User: The site on this target centres on a helix tyrosine, with isoleucines and a lysine nearby. The target is an archaeal DUF1922 domain-containing protein, and the binder is an antibody Fv.

Target sequence: MVEYYVITCPYCGEYLACKVGARTKTCTLCGRRFEVRKARILRKVRDGREASIIIRYLKAKKAGISEQLYGKGGSEHHV

Starting design: VH: EVQLQQSGAEVVRSGASVKLSCTASGFTLTSLVIHWVKQRPEKGLEWIGWILGGIVTFYVPKFQGKATMTADTSSNTAYLQLSSLTSEDTAVYYCNALRIENRGSGAYWGQGTLVTVSA VL: DIVMTQSQKFMSTSVGDRVSITCKASQNVGLAVAWYQQKPGQSPKLMIYSASKRFTGVPDRFTGSGSGTDFTLTISNMQSEDLADYFCQQGSGLTYTFGAGTKLELK

This is the structural model for those sequences.
Amino acid sequence: MVEYYVITCPYCGEYLACKVGARTKTCTLCGRRFEVRKARILRKVRDGREASIIIRYLKAKKAGISEQLYGKGGSEHHV
Amino acid sequence: EVQLQQSGAEVVRSGASVKLSCTASGFTLTSLVIHWVKQRPEKGLEWIGWILGGIVTFYVPKFQGKATMTADTSSNTAYLQLSSLTSEDTAVYYCNALRIENRGSGAYWGQGTLVTVSA
Amino acid sequence: DIVMTQSQKFMSTSVGDRVSITCKASQNVGLAVAWYQQKPGQSPKLMIYSASKRFTGVPDRFTGSGSGTDFTLTISNMQSEDLADYFCQQGSGLTYTFGAGTKLELK
Repeated sequence: MVEYYVITCPYCGEYLACKVGARTKTCTLCGRRFEVRKARILRKVRDGREASIIIRYLKAKKAGISEQLYGKGGSEHHV
Repeated sequence: EVQLQQSGAEVVRSGASVKLSCTASGFTLTSLVIHWVKQRPEKGLEWIGWILGGIVTFYVPKFQGKATMTADTSSNTAYLQLSSLTSEDTAVYYCNALRIENRGSGAYWGQGTLVTVSA
Repeated sequence: DIVMTQSQKFMSTSVGDRVSITCKASQNVGLAVAWYQQKPGQSPKLMIYSASKRFTGVPDRFTGSGSGTDFTLTISNMQSEDLADYFCQQGSGLTYTFGAGTKLELK
């Protein structure tokens, strides 16, 4: 089973996944390539499914904060 | 709107284990993150960890080995098992929930489950 | 780990007063702060999320403010039903932490 890291891009902060053992990663948002060991590792997970659900969760939280700071409107869905 | 119903109060002996439940309605467990929180009398709230979409867990280090979070998607129920109970585990345990694709909203809380550990 | 500090453990107040409860994060948490109200025998109730957004049904006398490390919950025109414990909580990234709480009491 191939494990993954959930990381942040050291240049733009975007949430990314990479396989454990990968030396480099190219950020899907800003396009920059970096060494994985120089990125902030948030979590190791068992597979790509777990990485995807964590990244989806983190990106949604970040998007909600961005909307509040930059004026996309104040309405929210509540849990 | 998420609603959470927690299992009833427990009185358990020191050294035993207990398994608490938190049943969600309004949303499927696979679309939720469930947090577990401990509150001892006259103490603040302590975060235990979360279970995300019923599959991915995170534990605060002090609760590693003490707490085990699981889920059963067929019953839409999250579980917290506490092992090797001591008097320090006597507390009210809350679950709370928010959607995985939450855009900054806060969480709804269950009513809490009192666990009392007897000597 | 991110520590949330509520330096005021107790606050004495009167009906009609303006009360401000503070919370300081040990690191920048952006706007990822919630405020909860808890009365004896009850579960915590969400009041403010994303630092300043009122949850549905929360009276407009409750106002949250701040960003980064310094956050404030303000209650204008304090009412007797507002006497409770108040907890801040950060939820940035993968971790969540709570402040120790501030209990509002009548003078």

How does the antibody meet that tyrosine?

Advisor: All structures and binding effects here come from computation, not measurement. HC and LC mark the antibody's heavy and light chains, each numbered sequentially; residues with neither label belong to the target.

The tyrosine is Tyr57. HC Val33, HC Leu52 and HC Ile100 lie against it, while LC Tyr96 hydrogen-bonds to both it and Lys61. This is our first working design.

User: The first round pairs HC I100H with HC N102P. HC Ile100 rests on Ile53 and Tyr57, and HC Asn102 grazes Ala60 and Lys61. Characterise the effect on binding.

Advisor: Unfavourable: predicted binding suffers. The antibody shifts, with the histidine against Tyr57 and Lys61 and the proline just reaching Glu67. Salt bridges from HC Glu101 to Arg56 and HC Arg103 to Glu67 disappear, which may explain the cost.

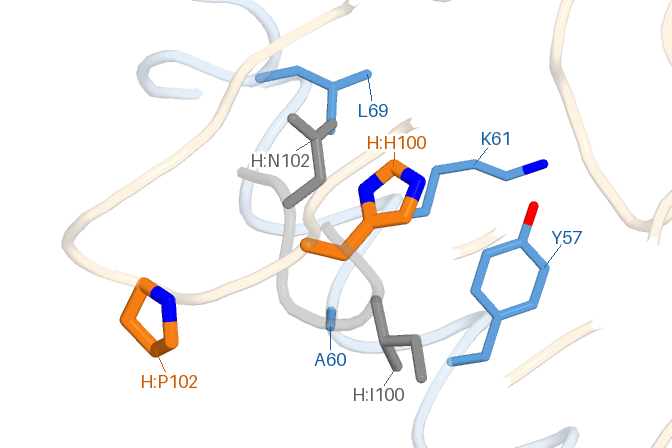
HC I100H and HC N102P near Tyr57, Ala60 and Lys61, with the old binder laid onto the new pose; old side chains are gray, new ones orange and target residues blue. Only one of the repeated predictions is pictured each time, with dashes for its possible hydrogen bonds; a bond that most other predictions lack is treated as absent in the text.

User: Next are HC G106Q, at a position without steady contact, and LC S52H, replacing a serine hydrogen-bonded to Gln68. Keep or toss?

Advisor: Either; predicted binding is about the same, so the working design stays. Neither new residue engages the target, and Gln68 loses its bonds to both LC Ser52 and the LC Ser50 backbone. Those bonds appear dispensable.

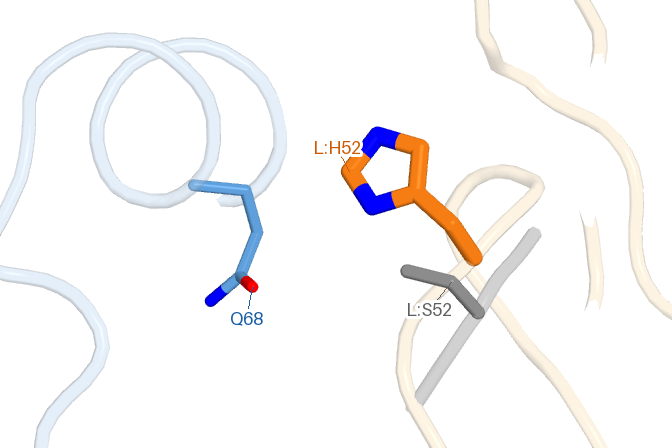
LC S52H beside Gln68.

User: HC Tyr108 has no steady contact, while LC Leu94 sits against Leu42 and Leu58. Would HC Y108I with LC L94N bind less well than the working design?

Advisor: Yes, less well by prediction, and no reliable binding arrangement emerges. A polar amide may suit those leucines poorly, but the lost aromatic ring could matter too.

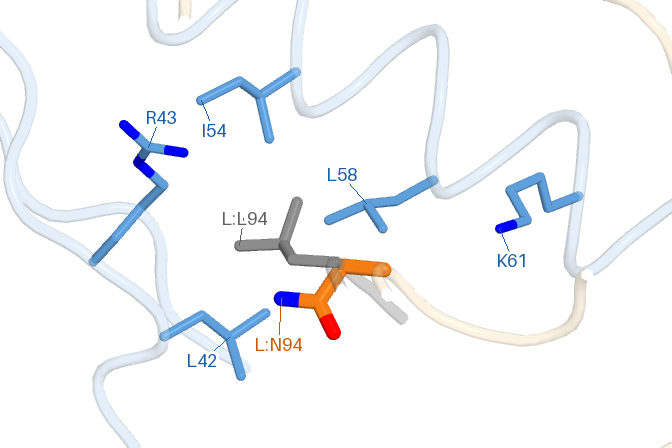
LC L94N among Leu42, Arg43, Ile54, Leu58 and Lys61.

User: What happens to affinity with HC I100V and LC L31Q? The isoleucine touches Ile53 and Tyr57; the leucine touches Ile65, Gln68 and Leu69.

Advisor: Predicted affinity falls, and the antibody's placement becomes uncertain. One replacement shortens a hydrophobic side chain and the other makes one polar, so either could weaken the packing.

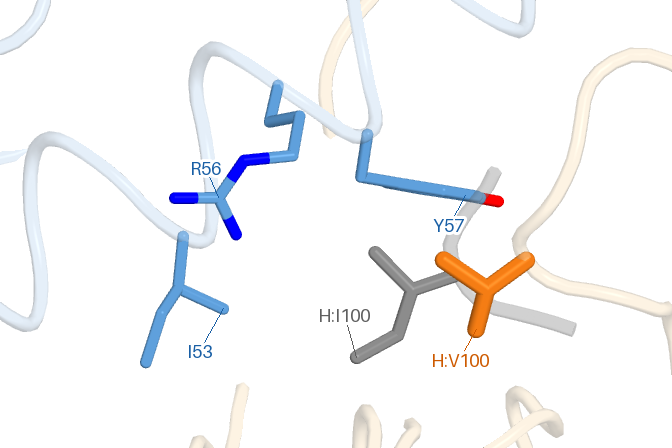
HC I100V near Ile53, Arg56 and Tyr57.

User: HC Leu52 covers Ile53, Ile54 and Tyr57, and HC Ser105 holds no contact. Does HC L52D with HC S105Q bind less or more avidly?

Advisor: Less avidly, as modelled. The aspartate retains Ile53 and forms a salt bridge with Arg56, while the glutamine stays free. The antibody moves, HC Glu101 loses its own bridge to Arg56, and HC Ile100 leaves Ile53 and Tyr57. A charge probably fits this oily face badly, even with a partner nearby.

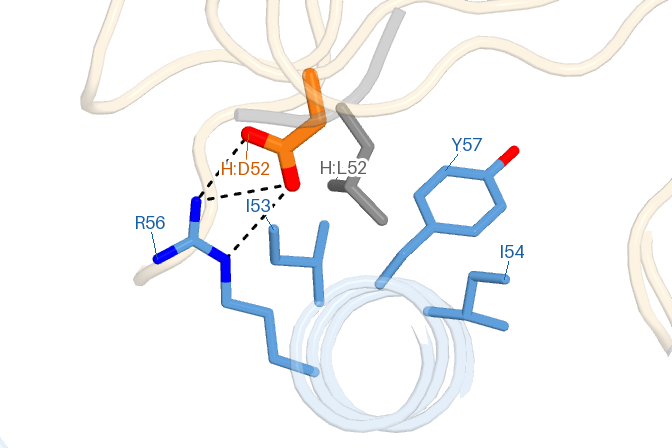
HC L52D with Ile53, Ile54, Arg56 and Tyr57.

User: Characterise HC S31E with HC F58Y. The serine has no steady partner, and the phenylalanine brushes Arg43.

Advisor: Neutral: computed binding is essentially unaltered, and neither is adopted. The glutamate finds no partner and the tyrosine still only brushes Arg43, so the added charge and hydroxyl seem to go unused.

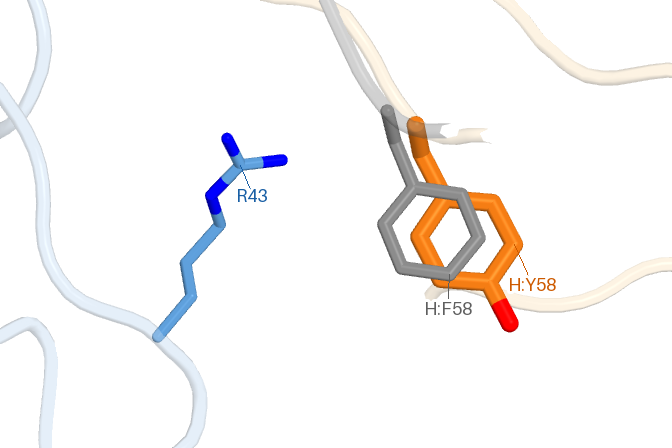
HC F58Y beside Arg43.

User: HC L98S replaces a leucine that skims Tyr57, and HC G106L a glycine without steady contact. Keep or toss?

Advisor: Either; predicted binding hardly moves, so we leave them out. Neither new residue holds the target. Elsewhere, gains and losses may cancel: HC Val56 picks up Ile53, for example, as HC Ile100 releases it.

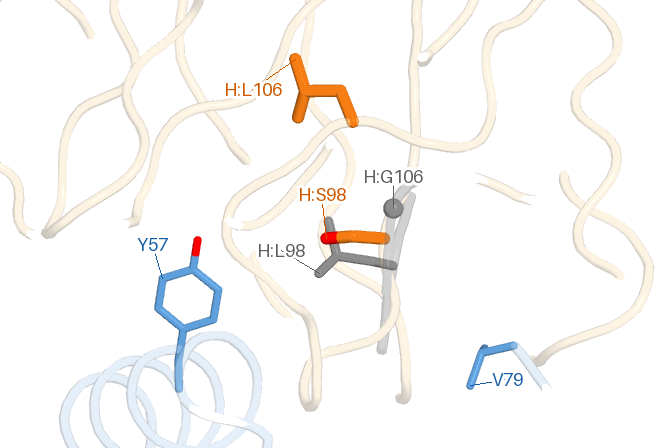
HC L98S and HC G106L, with Tyr57 and Val79.

User: HC Phe58 lightly touches Arg43, as LC Ser92 does Lys61. Would HC F58I with LC S92E bind less well?

Advisor: No, it is expected to bind about as well, and the working design stands. The isoleucine settles against Arg43 and the glutamate forms a salt bridge with Arg40. The contacts don't explain the lack of gain, though exposed salt bridges often add little.

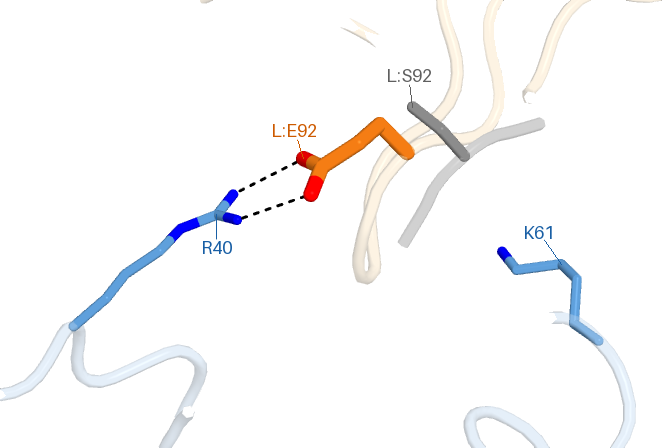
LC S92E with Arg40 and Lys61.

User: What happens to affinity with HC V56F and LC S92P? The valine nestles against Glu50 and Ile54, and the serine grazes Lys61.

Advisor: Predicted affinity falls sharply, leaving no dependable model of the complex. The ring may be too large for the valine's space. Alternatively, proline may distort the loop where the LC Gly91 and LC Gly93 backbones bond to Lys61.

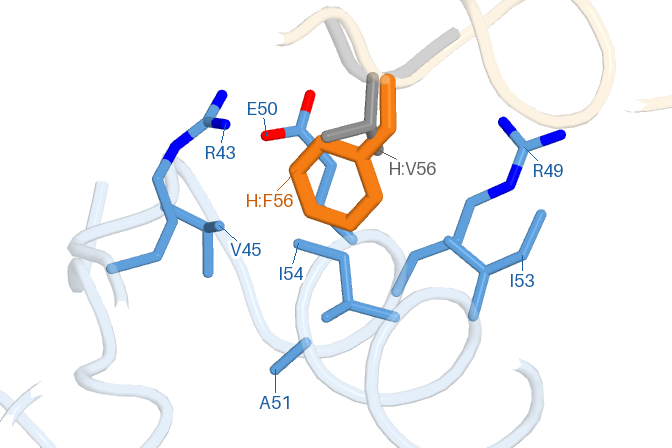
HC V56F laid onto the earlier design's pose, near Arg43, Glu50, Ile53 and Ile54.

User: HC Glu101 lies along Arg56 in a salt bridge, and HC Ser105 is free. Does HC E101S with HC S105P bind less or more avidly?

Advisor: Less avidly, the prediction says. The new serine only skims Ala60, the proline finds no partner, and HC Ile100 slips off Ile53. Losing the charge pair could be responsible, as could stiffening the loop.

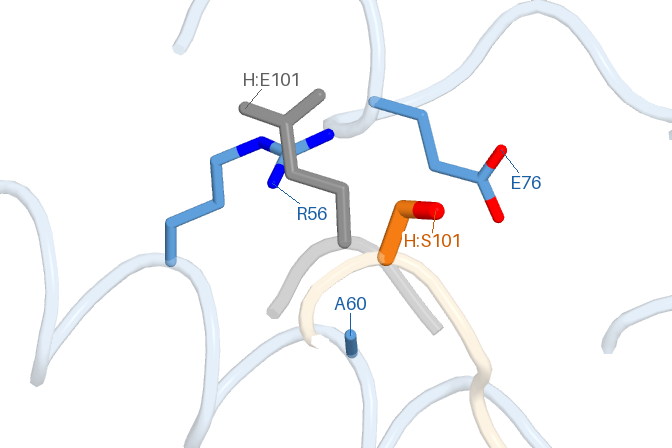
HC E101S with Arg56, Ala60 and Glu76.

User: Characterise HC L98E with LC S52A. The leucine skims Tyr57, and the serine hydrogen-bonds to Gln68.

Advisor: Favourable: predicted binding improves, and this becomes the working design. The glutamate lies against Tyr57 and hydrogen-bonds to it, the alanine only grazes Gln68, and HC Arg103 gains contact with Gly64. Glutamate plausibly offers the tyrosine's hydroxyl an acceptor that leucine lacks and serine is too short to supply, though this round cannot separate the two replacements.

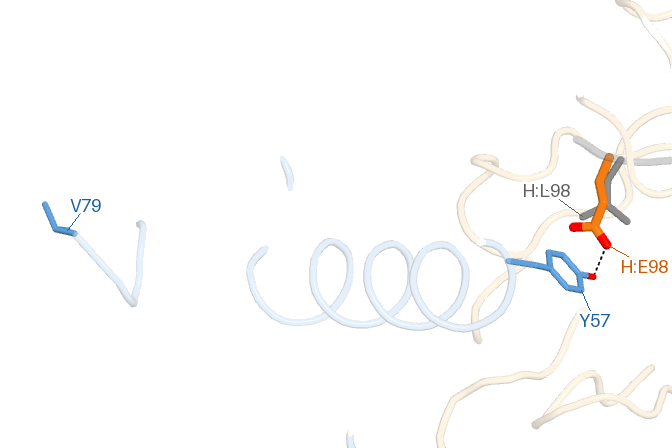
HC L98E with Tyr57 and Val79.

User: Now HC I100H and HC N102P on this background. HC Ile100 still touches Ile53 and Tyr57, while HC Asn102 has no steady contact. Keep or toss?

Advisor: Keep; predicted binding improves, so both join the working design. The proline lies across Tyr57, Ala60 and Lys61, the histidine has no steady contact here, and HC Arg103 bonds to the Gly64 backbone. The same pair loses in the first round, so context matters. Perhaps HC Glu98 now steadies the loop where the proline ring can meet the helix.

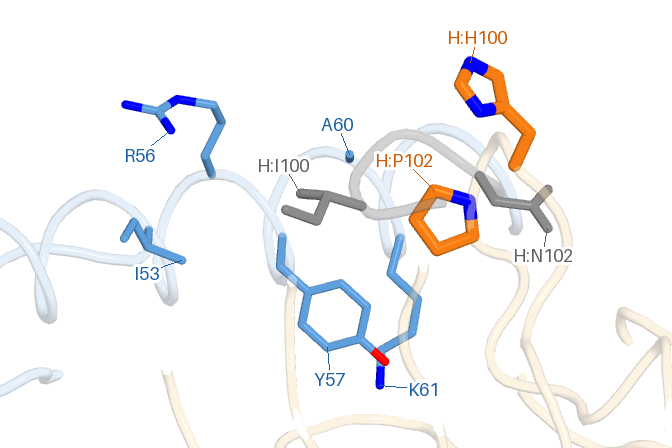
HC N102P and HC I100H near Ile53, Tyr57, Ala60 and Lys61.

User: HC Phe58 now rests on Arg43, and LC Ala52 has no steady partner. Would HC F58N with LC A52S bind less well?

Advisor: No, it is predicted to bind better, and both are carried forward. The asparagine hydrogen-bonds to Arg43, HC Trp50 comes against Tyr57, and the restored serine stays free. An amide oxygen may suit arginine better than the phenylalanine, tyrosine or isoleucine side chains do, although its effect isn't isolated.

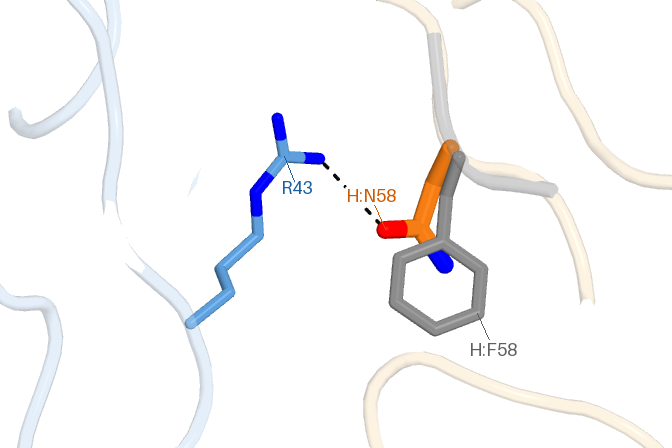
HC F58N beside Arg43.

User: What happens to affinity with HC S105R and LC V33L? Neither original residue steadily touches the target.

Advisor: Computed affinity falls. The arginine just reaches Lys61 and the leucine stays out of contact. The antibody shifts, taking HC Arg103 off Gly64 and LC Ser50 off Ile65. Added bulk or positive charge may unsettle the loops.

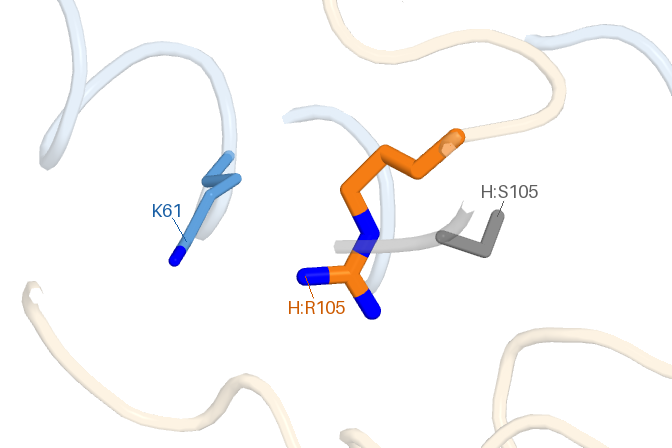
HC S105R near Lys61.

User: HC Val56 touches Glu50, Ile53 and Ile54, and LC Arg54 brushes Glu76. Does HC V56K with LC R54N bind less or more avidly?

Advisor: Far less avidly, by prediction. The lysine forms a salt bridge with Glu50 but loses Ile53 and brings its charge close to Arg43; the asparagine has no steady contact. Together with the phenylalanine result, this suggests a space suited to something compact and nonpolar, though both rounds include a second replacement.

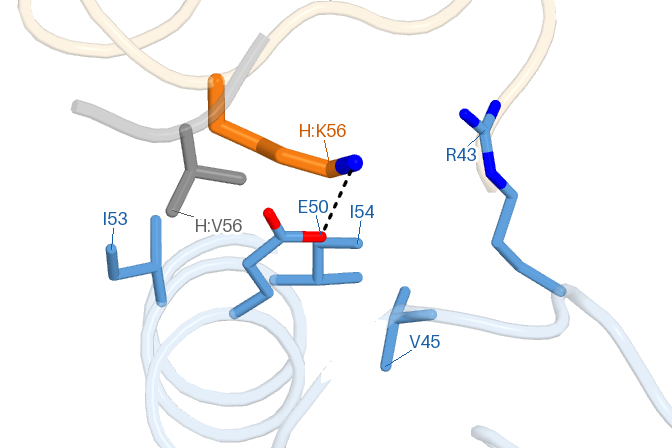
HC V56K among Arg43, Glu50, Ile53 and Ile54.

User: Characterise HC V33A with HC A107D. The valine leans on Tyr57, and the alanine has no steady contact.

Advisor: Unfavourable: modelled binding suffers. HC Ala33 still meets Tyr57 and the aspartate finds no partner, but the antibody shifts and HC Pro102 leaves Tyr57, Ala60 and Lys61. That lost packing is a likely cost.

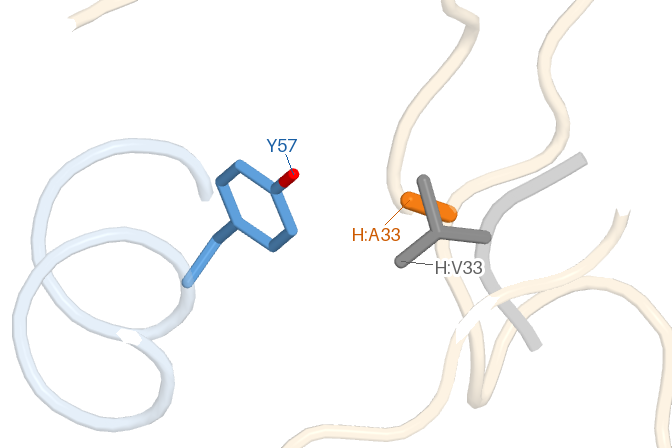
HC V33A beside Tyr57.

User: HC V33A, again replacing the valine on Tyr57, comes with LC K53R, whose lysine currently has no steady partner. Keep or toss?

Advisor: Toss; predicted binding worsens. The alanine only grazes Tyr57 and the arginine lies against Gln68. Again the antibody moves and HC Pro102 lifts off the helix. Valine's bulk may help seat the tyrosine, but the arginine could share the blame.

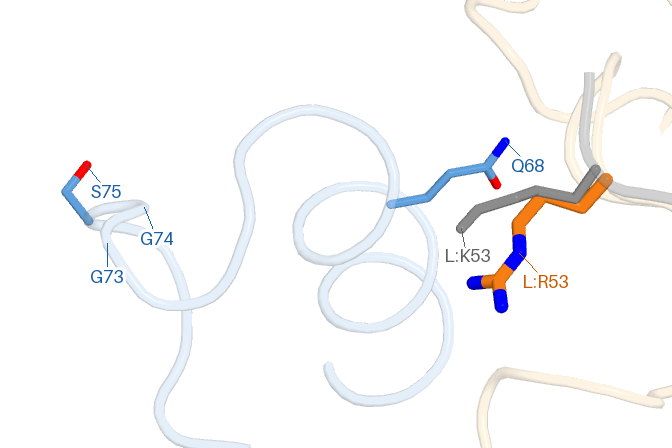
LC K53R near Gln68, Gly73, Gly74 and Ser75.

User: Would HC S105R with LC K53R bind less well? Neither the serine nor the lysine holds a steady contact.

Advisor: Yes, less well in the prediction. HC Arg105 stays free, LC Arg53 brushes Gln68, and a shift again separates HC Pro102 from the helix. HC Val33 is intact, so that separation doesn't require the alanine. The contacts leave the cause of the movement unexplained.

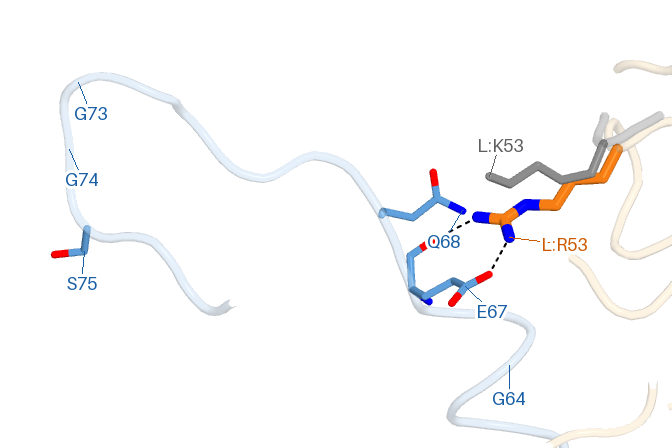
LC K53R near Gly64, Glu67, Gln68 and Gly74.

User: Which design comes out best overall?

Advisor: The working design from the thirteenth round, which differs from the start by HC F58N, L98E, I100H and N102P. It is predicted to bind far better than the start, with moderate confidence in the interface.

Final design: VH: EVQLQQSGAEVVRSGASVKLSCTASGFTLTSLVIHWVKQRPEKGLEWIGWILGGIVTNYVPKFQGKATMTADTSSNTAYLQLSSLTSEDTAVYYCNAERHEPRGSGAYWGQGTLVTVSA VL: DIVMTQSQKFMSTSVGDRVSITCKASQNVGLAVAWYQQKPGQSPKLMIYSASKRFTGVPDRFTGSGSGTDFTLTISNMQSEDLADYFCQQGSGLTYTFGAGTKLELK

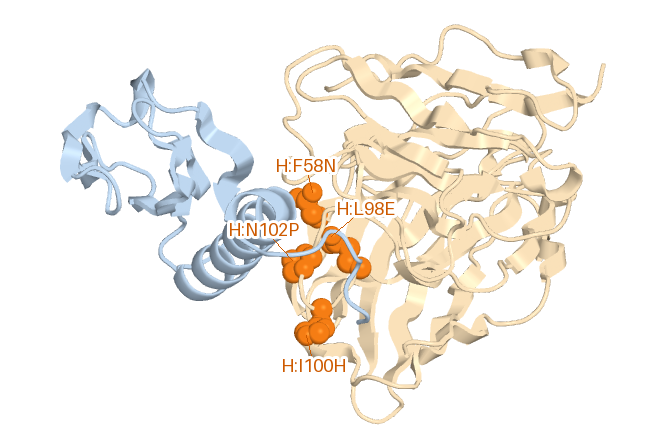
The whole final complex, with the target pale blue, the binder pale orange and side chains that differ from the start as orange spheres.

User: What does this target want from a binder?

Advisor: The predictions favor surrounding Tyr57 with nonpolar side chains, namely HC Val33, Trp50, Leu52 and Pro102, while HC Glu98 and LC Tyr96 hydrogen-bond to it. HC Pro102 also covers Ala60 and Lys61, and the LC Gly91 and Gly93 backbones hold that lysine.

The neighbouring hydrophobic surface suits aliphatic residues: HC Leu52 on Ile53, compact HC Val56 on Ile53 and Ile54, and LC Leu94 on Leu42 and Leu58. At the edges, polar partners fit, with HC Asn58 at Arg43 and HC Arg103 at Gly64 and Glu67. The final model also puts the target's tail against HC Arg99, His100 and Tyr108, though these rounds say little about what that contributes.

The predictions discourage charge at HC positions 52 and 56, bulk at HC 56, a polar residue at LC 94, trimming HC Val33, and arginine at HC 105 or LC 53. All were tried in pairs, so individual blame is uncertain. A new salt bridge is no guarantee of gain; the favored designs keep the packing around Tyr57 in place and add hydrogen bonds to it and to Arg43.